The target is transcription elongation factor 1 homolog from Basidiomycota: MGKRKKSTRTPGAGRKKMPPLDTVFTCLFCHHERAVSCKIDDKARIGYLSCKICGQNFSADTDTLSQPIDVYSQWIDACEDVADNY

The starting design is a 92-residue helical minibinder: SEKELEERAERVFSIIRKYLGEEKARNLRKLYEEFLASPPEDDEAAFKFTALIAIYIEKIEGLSEEERESMINLSMLTNKFQEMRKIAAANQ

In silico complex, binder last:
Amino acid sequence: MGKRKKSTRTPGAGRKKMPPLDTVFTCLFCHHERAVSCKIDDKARIGYLSCKICGQNFSADTDTLSQPIDVYSQWIDACEDVADNY
Amino acid sequence: SEKELEERAERVFSIIRKYLGEEKARNLRKLYEEFLASPPEDDEAAFKFTALIAIYIEKIEGLSEEERESMINLSMLTNKFQEMRKIAAANQ
Repeated sequence: MGKRKKSTRTPGAGRKKMPPLDTVFTCLFCHHERAVSCKIDDKARIGYLSCKICGQNFSADTDTLSQPIDVYSQWIDACEDVADNY
Repeated sequence: SEKELEERAERVFSIIRKYLGEEKARNLRKLYEEFLASPPEDDEAAFKFTALIAIYIEKIEGLSEEERESMINLSMLTNKFQEMRKIAAANQ
């Protein structure tokens, strides 16, 4: 006689529907629309950015209030900081 | 290939010298040389080099489409070269 285990799961009732968040952007380097993806690893509190066309990569520390567009802004700021030193 | 990267870099240094002068061209060459000297696991050197290319693209008025494409192509090749270096190092 076989035994089986059945996990108990509570549905995520009460989650409100939200419009899709914009997580893709125009690349500063190659200027292709919707080429840059930003995502956040909430557990690690690190934001990631990559461009699927030119391969640009960037990462930065995030906090619990950070959104994908904030990672994009950090990327722009980091690029400008490089230019300020040169 | 490294040879292709160097050829494209020299073209871009020439473009920067033309529009922004010798000092700006030397600044970009410095970051290029720092990138080549960097260890494969160091993404910061590649980022600095390609970021300065992007900023100089935005700074130059009257940049031709051909010249702009040359600068973008160097940035793309740099990132591909860095990715390949990282993969090669991880496999050793």

The site combines a target helix, which carries W75, A78, C79, V82 and A83, with loops bearing F29, C30 and C54, a strand bearing Q56, and the terminal Y86. The binder's third helix lies against the target helix, its fourth meets C30 and C54, and its second reaches Y86.

All structures and outcomes here are computed predictions of the interface, not measurements. Each trial makes two changes to the running best, and they carry forward only if the variant ranks higher.

## Trial 1: positions 51 and 54

Changing A to L at position 51 and A to F at position 54 likely makes the binder looser than the starting design. The binder adopts a different pose: position 51 moves from target C79 and V82 to L28 and F29, and position 54 from target F29 to H31. The larger side chains may not fit where the alanines sit.

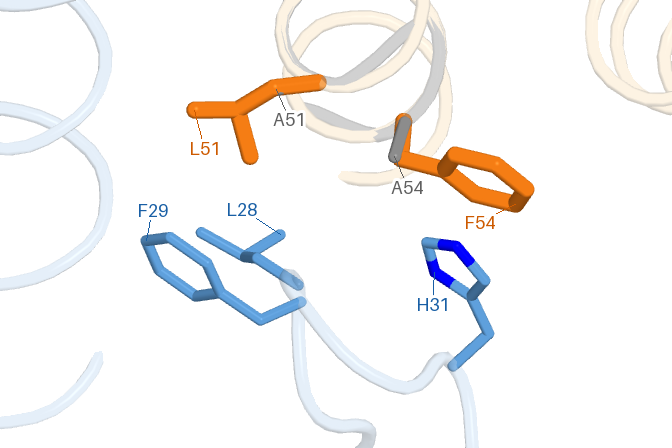
A to L at position 51 and A to F at position 54, with old side chains in gray overlaid on the new pose, new ones in orange, and target L28, F29 and H31 in blue. Each close-up shows one of several predicted models, with close polar atoms joined by dashes; the text follows the consensus of the predictions, so the two can differ.

## Trial 2: positions 31 and 68

The variant with L to Y at position 31 and R to F at position 68 is predicted to engage the target far less strongly. Binder L31, in the second helix, rests on target Y86, while R68, in the fourth, only grazes target C30 and H31. The variant cannot be placed reliably, so its contacts offer no explanation.

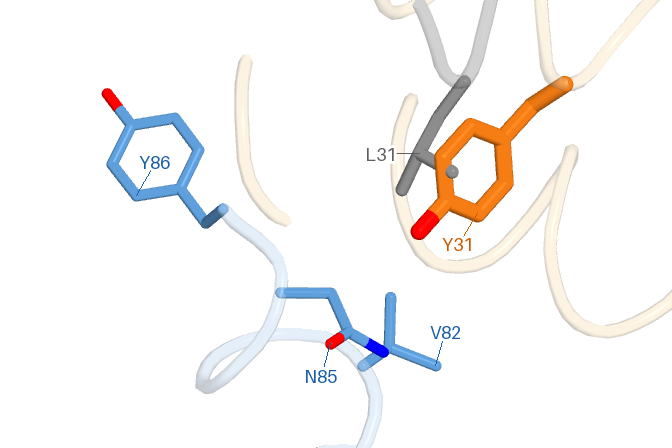
L to Y at position 31, with target V82, N85 and Y86.

## Trial 3: positions 27 and 55

With N to Y at position 27 and I to F at position 55, computed binding is judged worse. Binder N27 touches target Y86, and I55 sits against target C79 and A83. Aromatic rings might crowd these places, though no dependable pose emerges to show it.

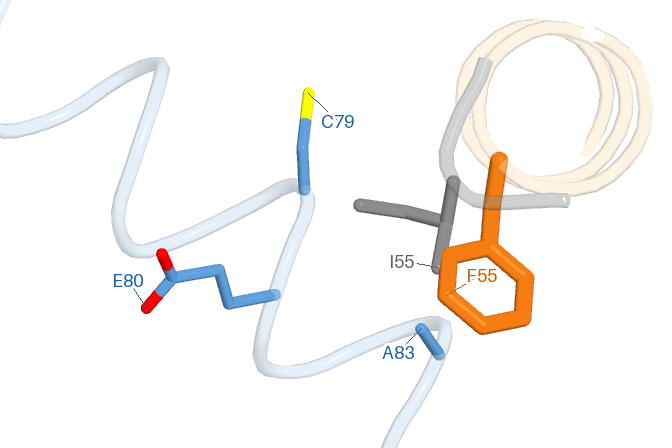
I to F at position 55, with target C79, E80 and A83.

## Trial 4: positions 47 and 68

Changing F to Y at position 47 and R to Y at position 68 is expected to weaken binding. Binder F47 nestles among target F58, W75, A78 and C79, where burying a hydroxyl could be costly. The new pose is uncertain, however, and position 68 may contribute.

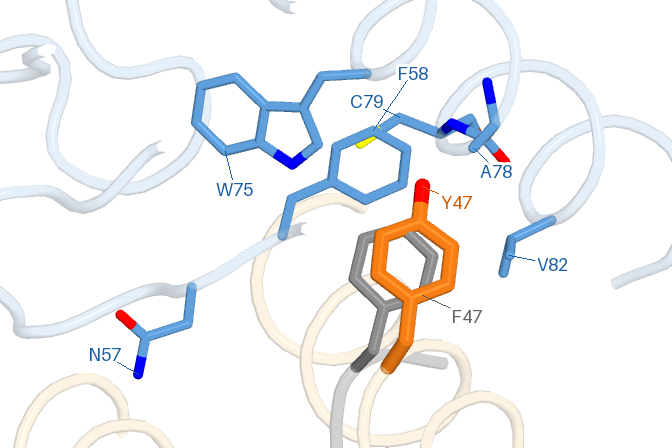
F to Y at position 47, with target F58, W75, A78 and C79.

## Trial 5: positions 31 and 68

Changing L to Y at position 31 and R to P at position 68 likely makes the binder much looser. No reliable pose results. Proline can disrupt a helix, but both variants carrying Y31 fare badly, so disturbed packing on target Y86 is also plausible. Both lose binder R68 too, leaving the cause open.

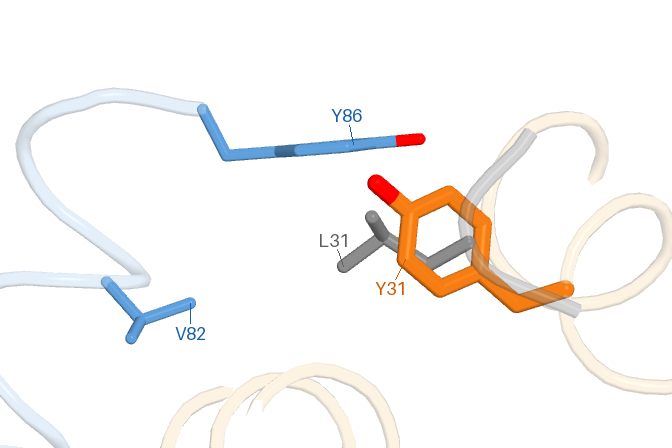
L to Y at position 31, with target V82 and Y86.

## Trial 6: positions 30 and 38

The variant with K to E at position 30 and S to A at position 38 is predicted to bind about as strongly as the running best, and is not kept. Binder K30 only brushes target Y86, and neither E30 nor loop position 38 holds a steady contact. Small shifts elsewhere, including loss of binder T50's hydrogen bond to target Q56, have little net effect.

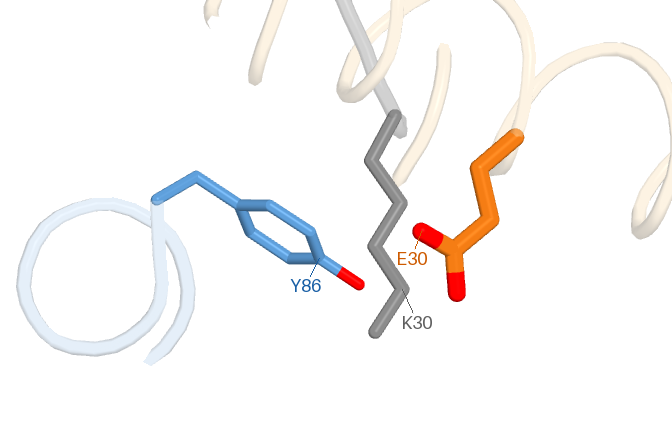
K to E at position 30, with target Y86.

## Trial 7: positions 55 and 58

With I to V at position 55 and E to D at position 58, computed binding is judged equivalent, so the starting design stays. Valine, branched and nonpolar like isoleucine, preserves the packing on target C79 and A83. The shorter binder D58 gives up only a glancing contact with target H31.

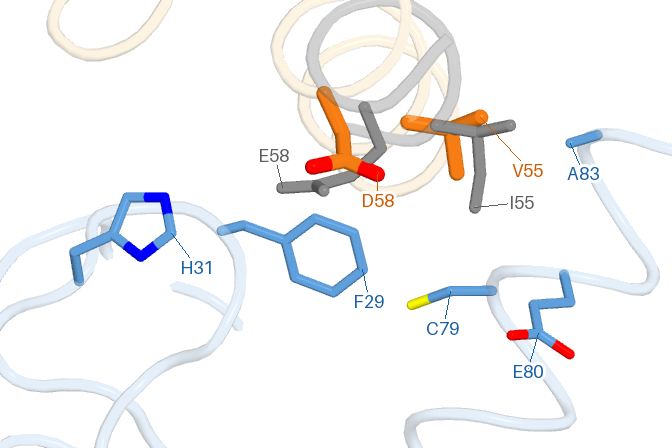
I to V at position 55 and E to D at position 58, with target H31, C79 and A83.

## Trial 8: positions 47 and 76

Changing F to M at position 47 and M to A at position 76 is expected to weaken binding. The pair removes both the ring lying against the target helix and the side chain reaching target C54. Lost nonpolar packing is a reasonable inference, although the variant has no trustworthy pose.

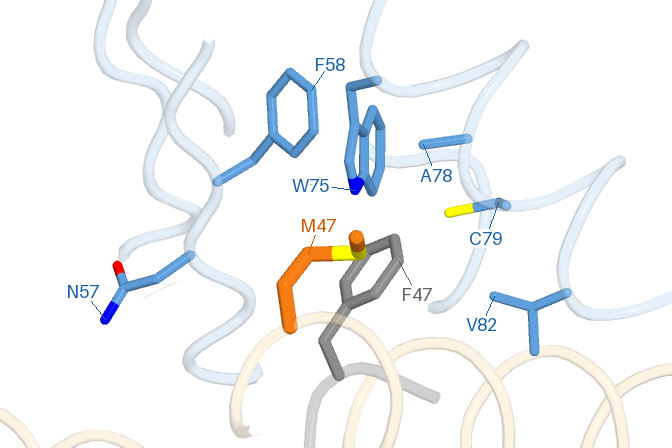
F to M at position 47, with target F58, W75, A78 and C79.

## Trial 9: positions 4 and 50

Changing E to L at position 4 and T to M at position 50 likely makes the binder much tighter. Binder T50 hydrogen-bonds to target Q56, whereas the longer, nonpolar M50 packs against both Q56 and F29. Binder L52 also gains contact with target A83. Position 4 has no steady target contact before or after, which points to methionine without isolating it. Both changes carry forward.

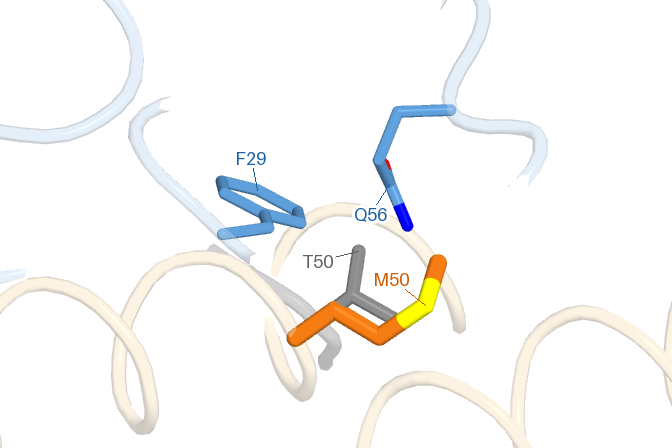
T to M at position 50, with target F29 and Q56.

## Trial 10: positions 57 and 75

The variant with I to R at position 57 and S to I at position 75 is predicted to engage the target more strongly. Both old residues hardly reach the target. Binder R57 now hydrogen-bonds to target H31 and the backbone of L28 and F29, while binder I75 lies against F29. This loop seems to welcome both hydrogen-bond donors and nonpolar cover. Both changes join the running best.

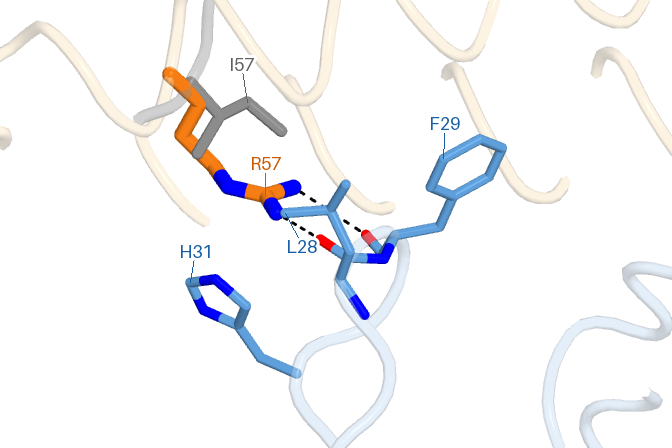
I to R at position 57, with target L28, F29 and H31.

## Trial 11: positions 47 and 72

With F to L at position 47 and I to H at position 72, computed binding is judged far worse. In the running best, F47 contacts target F29, A78 and C79, but leucine merely skims F29 and Q56. Binder H72 keeps target C30 and loses H31. Thinner packing at both places probably contributes.

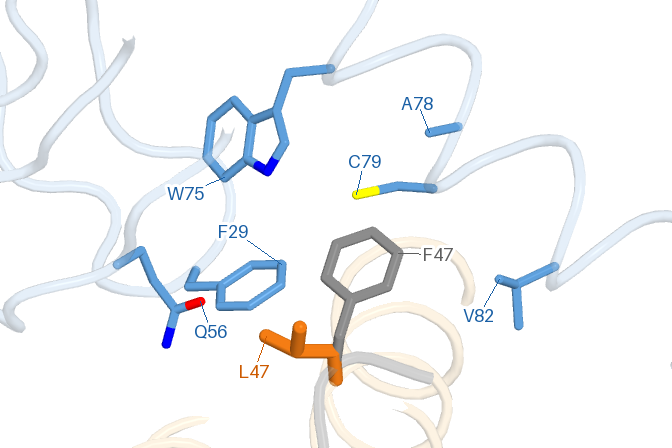
F to L at position 47, with target F29, Q56, A78 and C79.

## Trial 12: positions 51 and 55

Changing A to E at position 51 and I to L at position 55 is expected to weaken binding greatly. Binder A51 faces target C79 and V82, probably a poor setting for a charge, and leucine alters the shape presented to target C79, E80 and A83. Without a reliable pose, both explanations remain tentative.

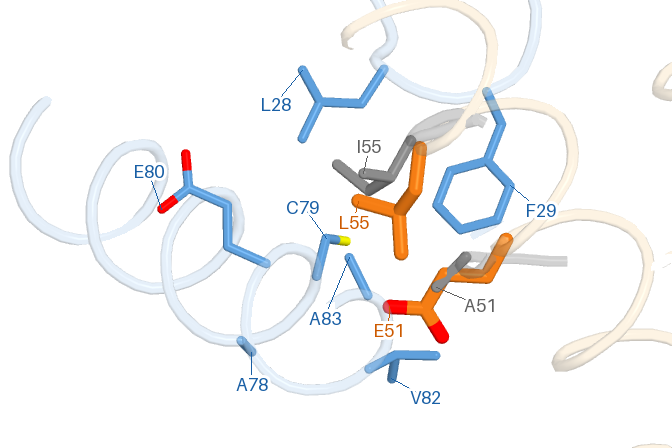
A to E at position 51 and I to L at position 55, with target C79, E80, V82 and A83.

## Trial 13: positions 47 and 58

Changing F to Y at position 47 and E to Y at position 58 likely makes the binder much looser. Binder Y47 gains a hydrogen bond to target W75 but leaves A78 and C79. Binder E58, which by now packs on target L28 and hydrogen-bonds to H31, gives way to a ring that scarcely meets L28. Binder R57 also loses its bond to H31. The gains apparently cannot repay these losses.

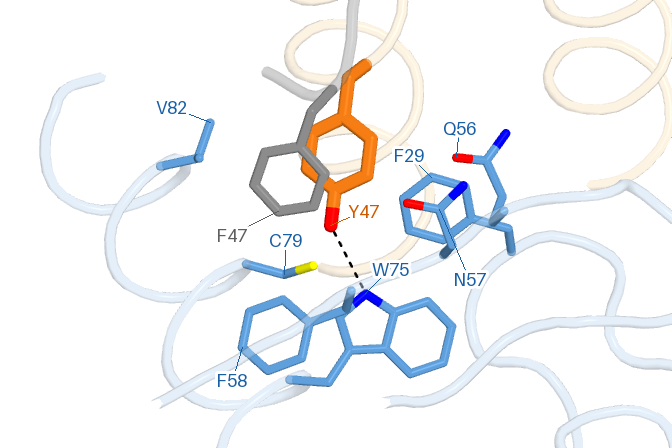
F to Y at position 47, with target F29, W75 and C79.

## Trial 14: positions 56 and 79

The variant with Y to W at position 56 and N to Q at position 79 is predicted to bind more strongly. The broader tryptophan ring settles on target Y86, which tyrosine only grazes. Glutamine, one carbon longer than asparagine, trades a hydrogen bond to the backbone of target C54 for one to Q56, and rests on G55. Either change may supply the gain, and both are kept.

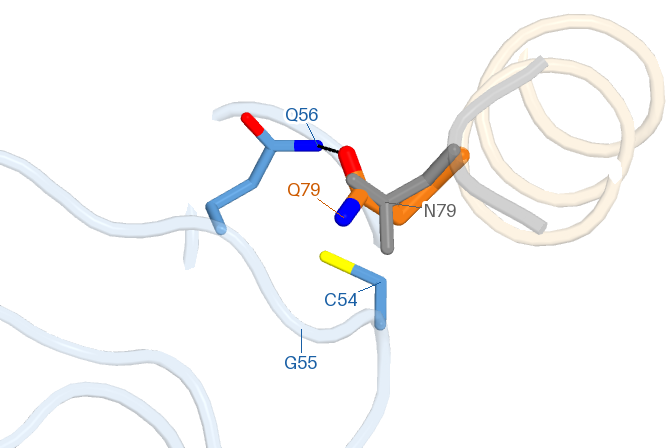
N to Q at position 79, with target C54, G55 and Q56.

## Trial 15: positions 24 and 55

With K to Y at position 24 and I to P at position 55, computed binding is judged far worse. Binder Y24 still touches target Y86 but lacks lysine's hydrogen bond to its backbone. Proline gives up the contacts with target C79, E80 and A83, and may also distort the binder's third helix.

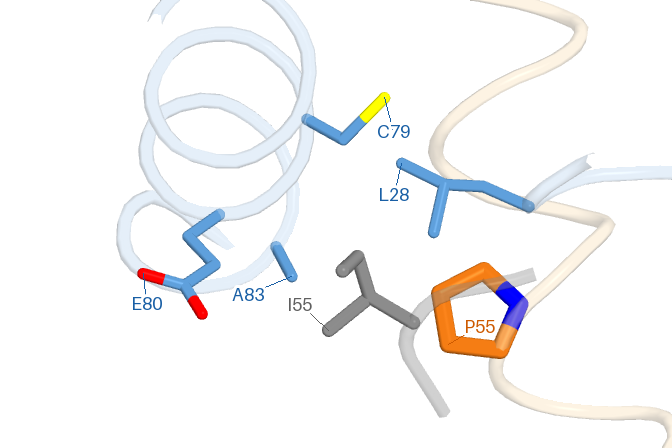
I to P at position 55, with target L28, C79, E80 and A83.

## Trial 16: positions 47 and 56

Changing F to V at position 47 and W to M at position 56 is expected to weaken binding sharply. Neither replacement holds a steady contact. The smaller side chains appear unable to span the gaps that the rings fill, to target F29, A78 and C79 in one case and to Y86 in the other.

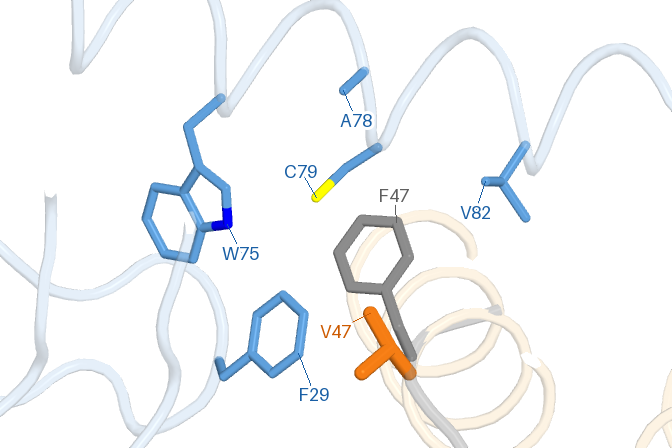
F to V at position 47, with target F29, A78 and C79.

## Trial 17: positions 55 and 76

Changing I to H at position 55 and M to Y at position 76 likely makes the binder much looser. Binder H55 retains target A83 but loses C79 and E80, while Y76 retains target C54 but loses C30. Flat, partly polar rings may match these surfaces less well than aliphatic side chains do.

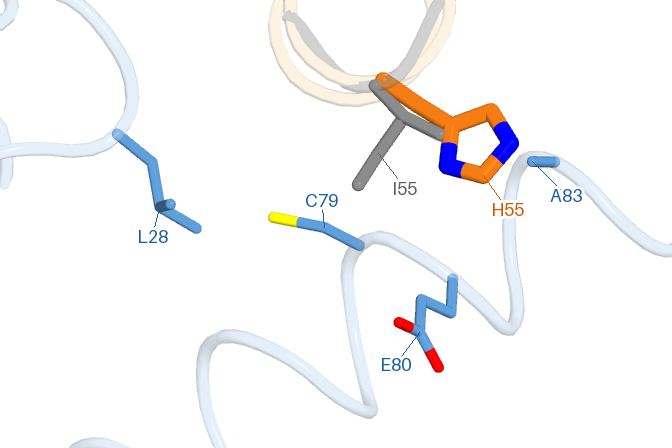
I to H at position 55, with target C79, E80 and A83.

## Trial 18: positions 47 and 75

The variant with F to W at position 47 and I to V at position 75 is predicted to engage the target about as strongly as the running best, and is not adopted. Tryptophan keeps target F29, A78 and C79 and adds V82, and valine still reaches F29. Contacts gained and lost elsewhere seem to balance.

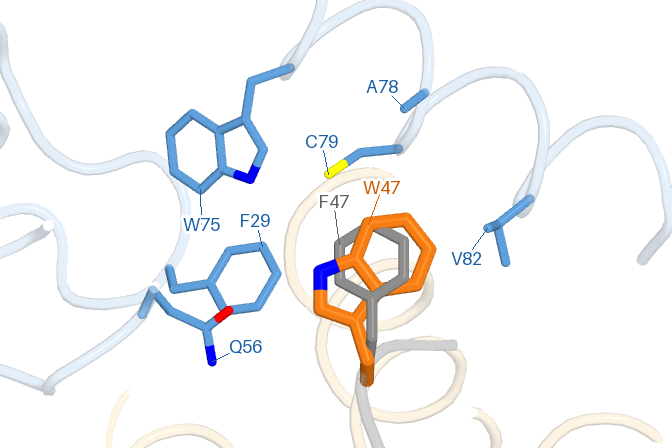
F to W at position 47, with target F29, A78, C79 and V82.

## Trial 19: positions 50 and 54

With M to Q at position 50 and A to W at position 54, computed binding is judged far worse. Polar glutamine surrenders most of methionine's packing on target F29 and Q56. Tryptophan adds contact with target C79 and a hydrogen bond to the L28 backbone, yet its bulk may displace neighbours: binder E58 loses its packing on target L28, and binder I72 on target C30.

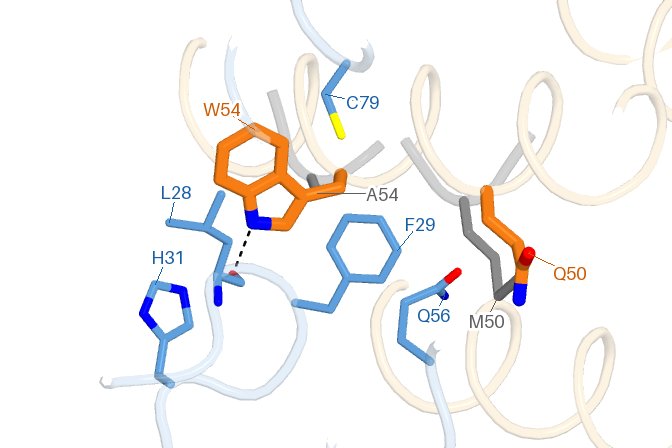
M to Q at position 50 and A to W at position 54, with target L28, F29, Q56 and C79.

## The design and its target

The overall best comes from trial 14 and is predicted to bind far better than the start. It carries L4, M50, W56, R57, I75 and Q79, and its sequence is: SEKLLEERAERVFSIIRKYLGEEKARNLRKLYEEFLASPPEDDEAAFKFMALIAIWREKIEGLSEEERESMINLIMLTQKFQEMRKIAAANQ

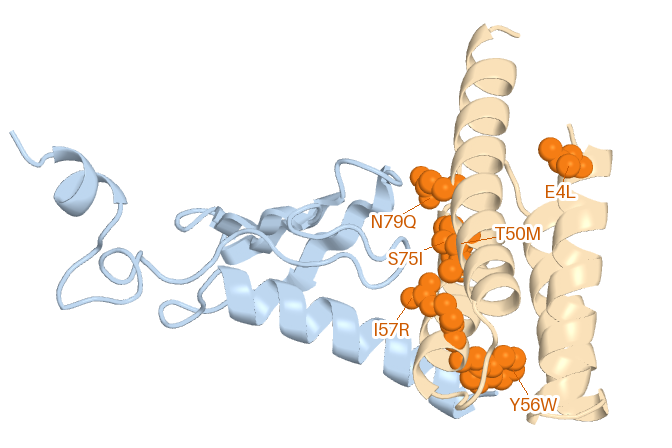
The final complex, with the target pale blue, the binder pale orange and side chains that differ from the start as orange spheres.

Because every change comes in a pair, preferences at single positions are inferences. The predictions favor a nonpolar face on the binder's third helix, set against target F29 and the target helix: phenylalanine or tryptophan at 47, methionine at 50, small alanines at 51 and 54, and isoleucine or valine at 55.

Around that core, they favor binder R57 and E58 hydrogen-bonding to the target loop at H31, aliphatic side chains at 72, 75 and 76 covering target F29, C30 and C54, and glutamine at 79 reaching target Q56. Binder K24, L31 and W56 gather around target Y86.

They disfavor smaller side chains or tyrosine at 47, bulk or charge at 51, rings at 54 and 55, and proline within the contacting helices. A new hydrogen bond is no assurance of better predicted binding when the surrounding packing is lost.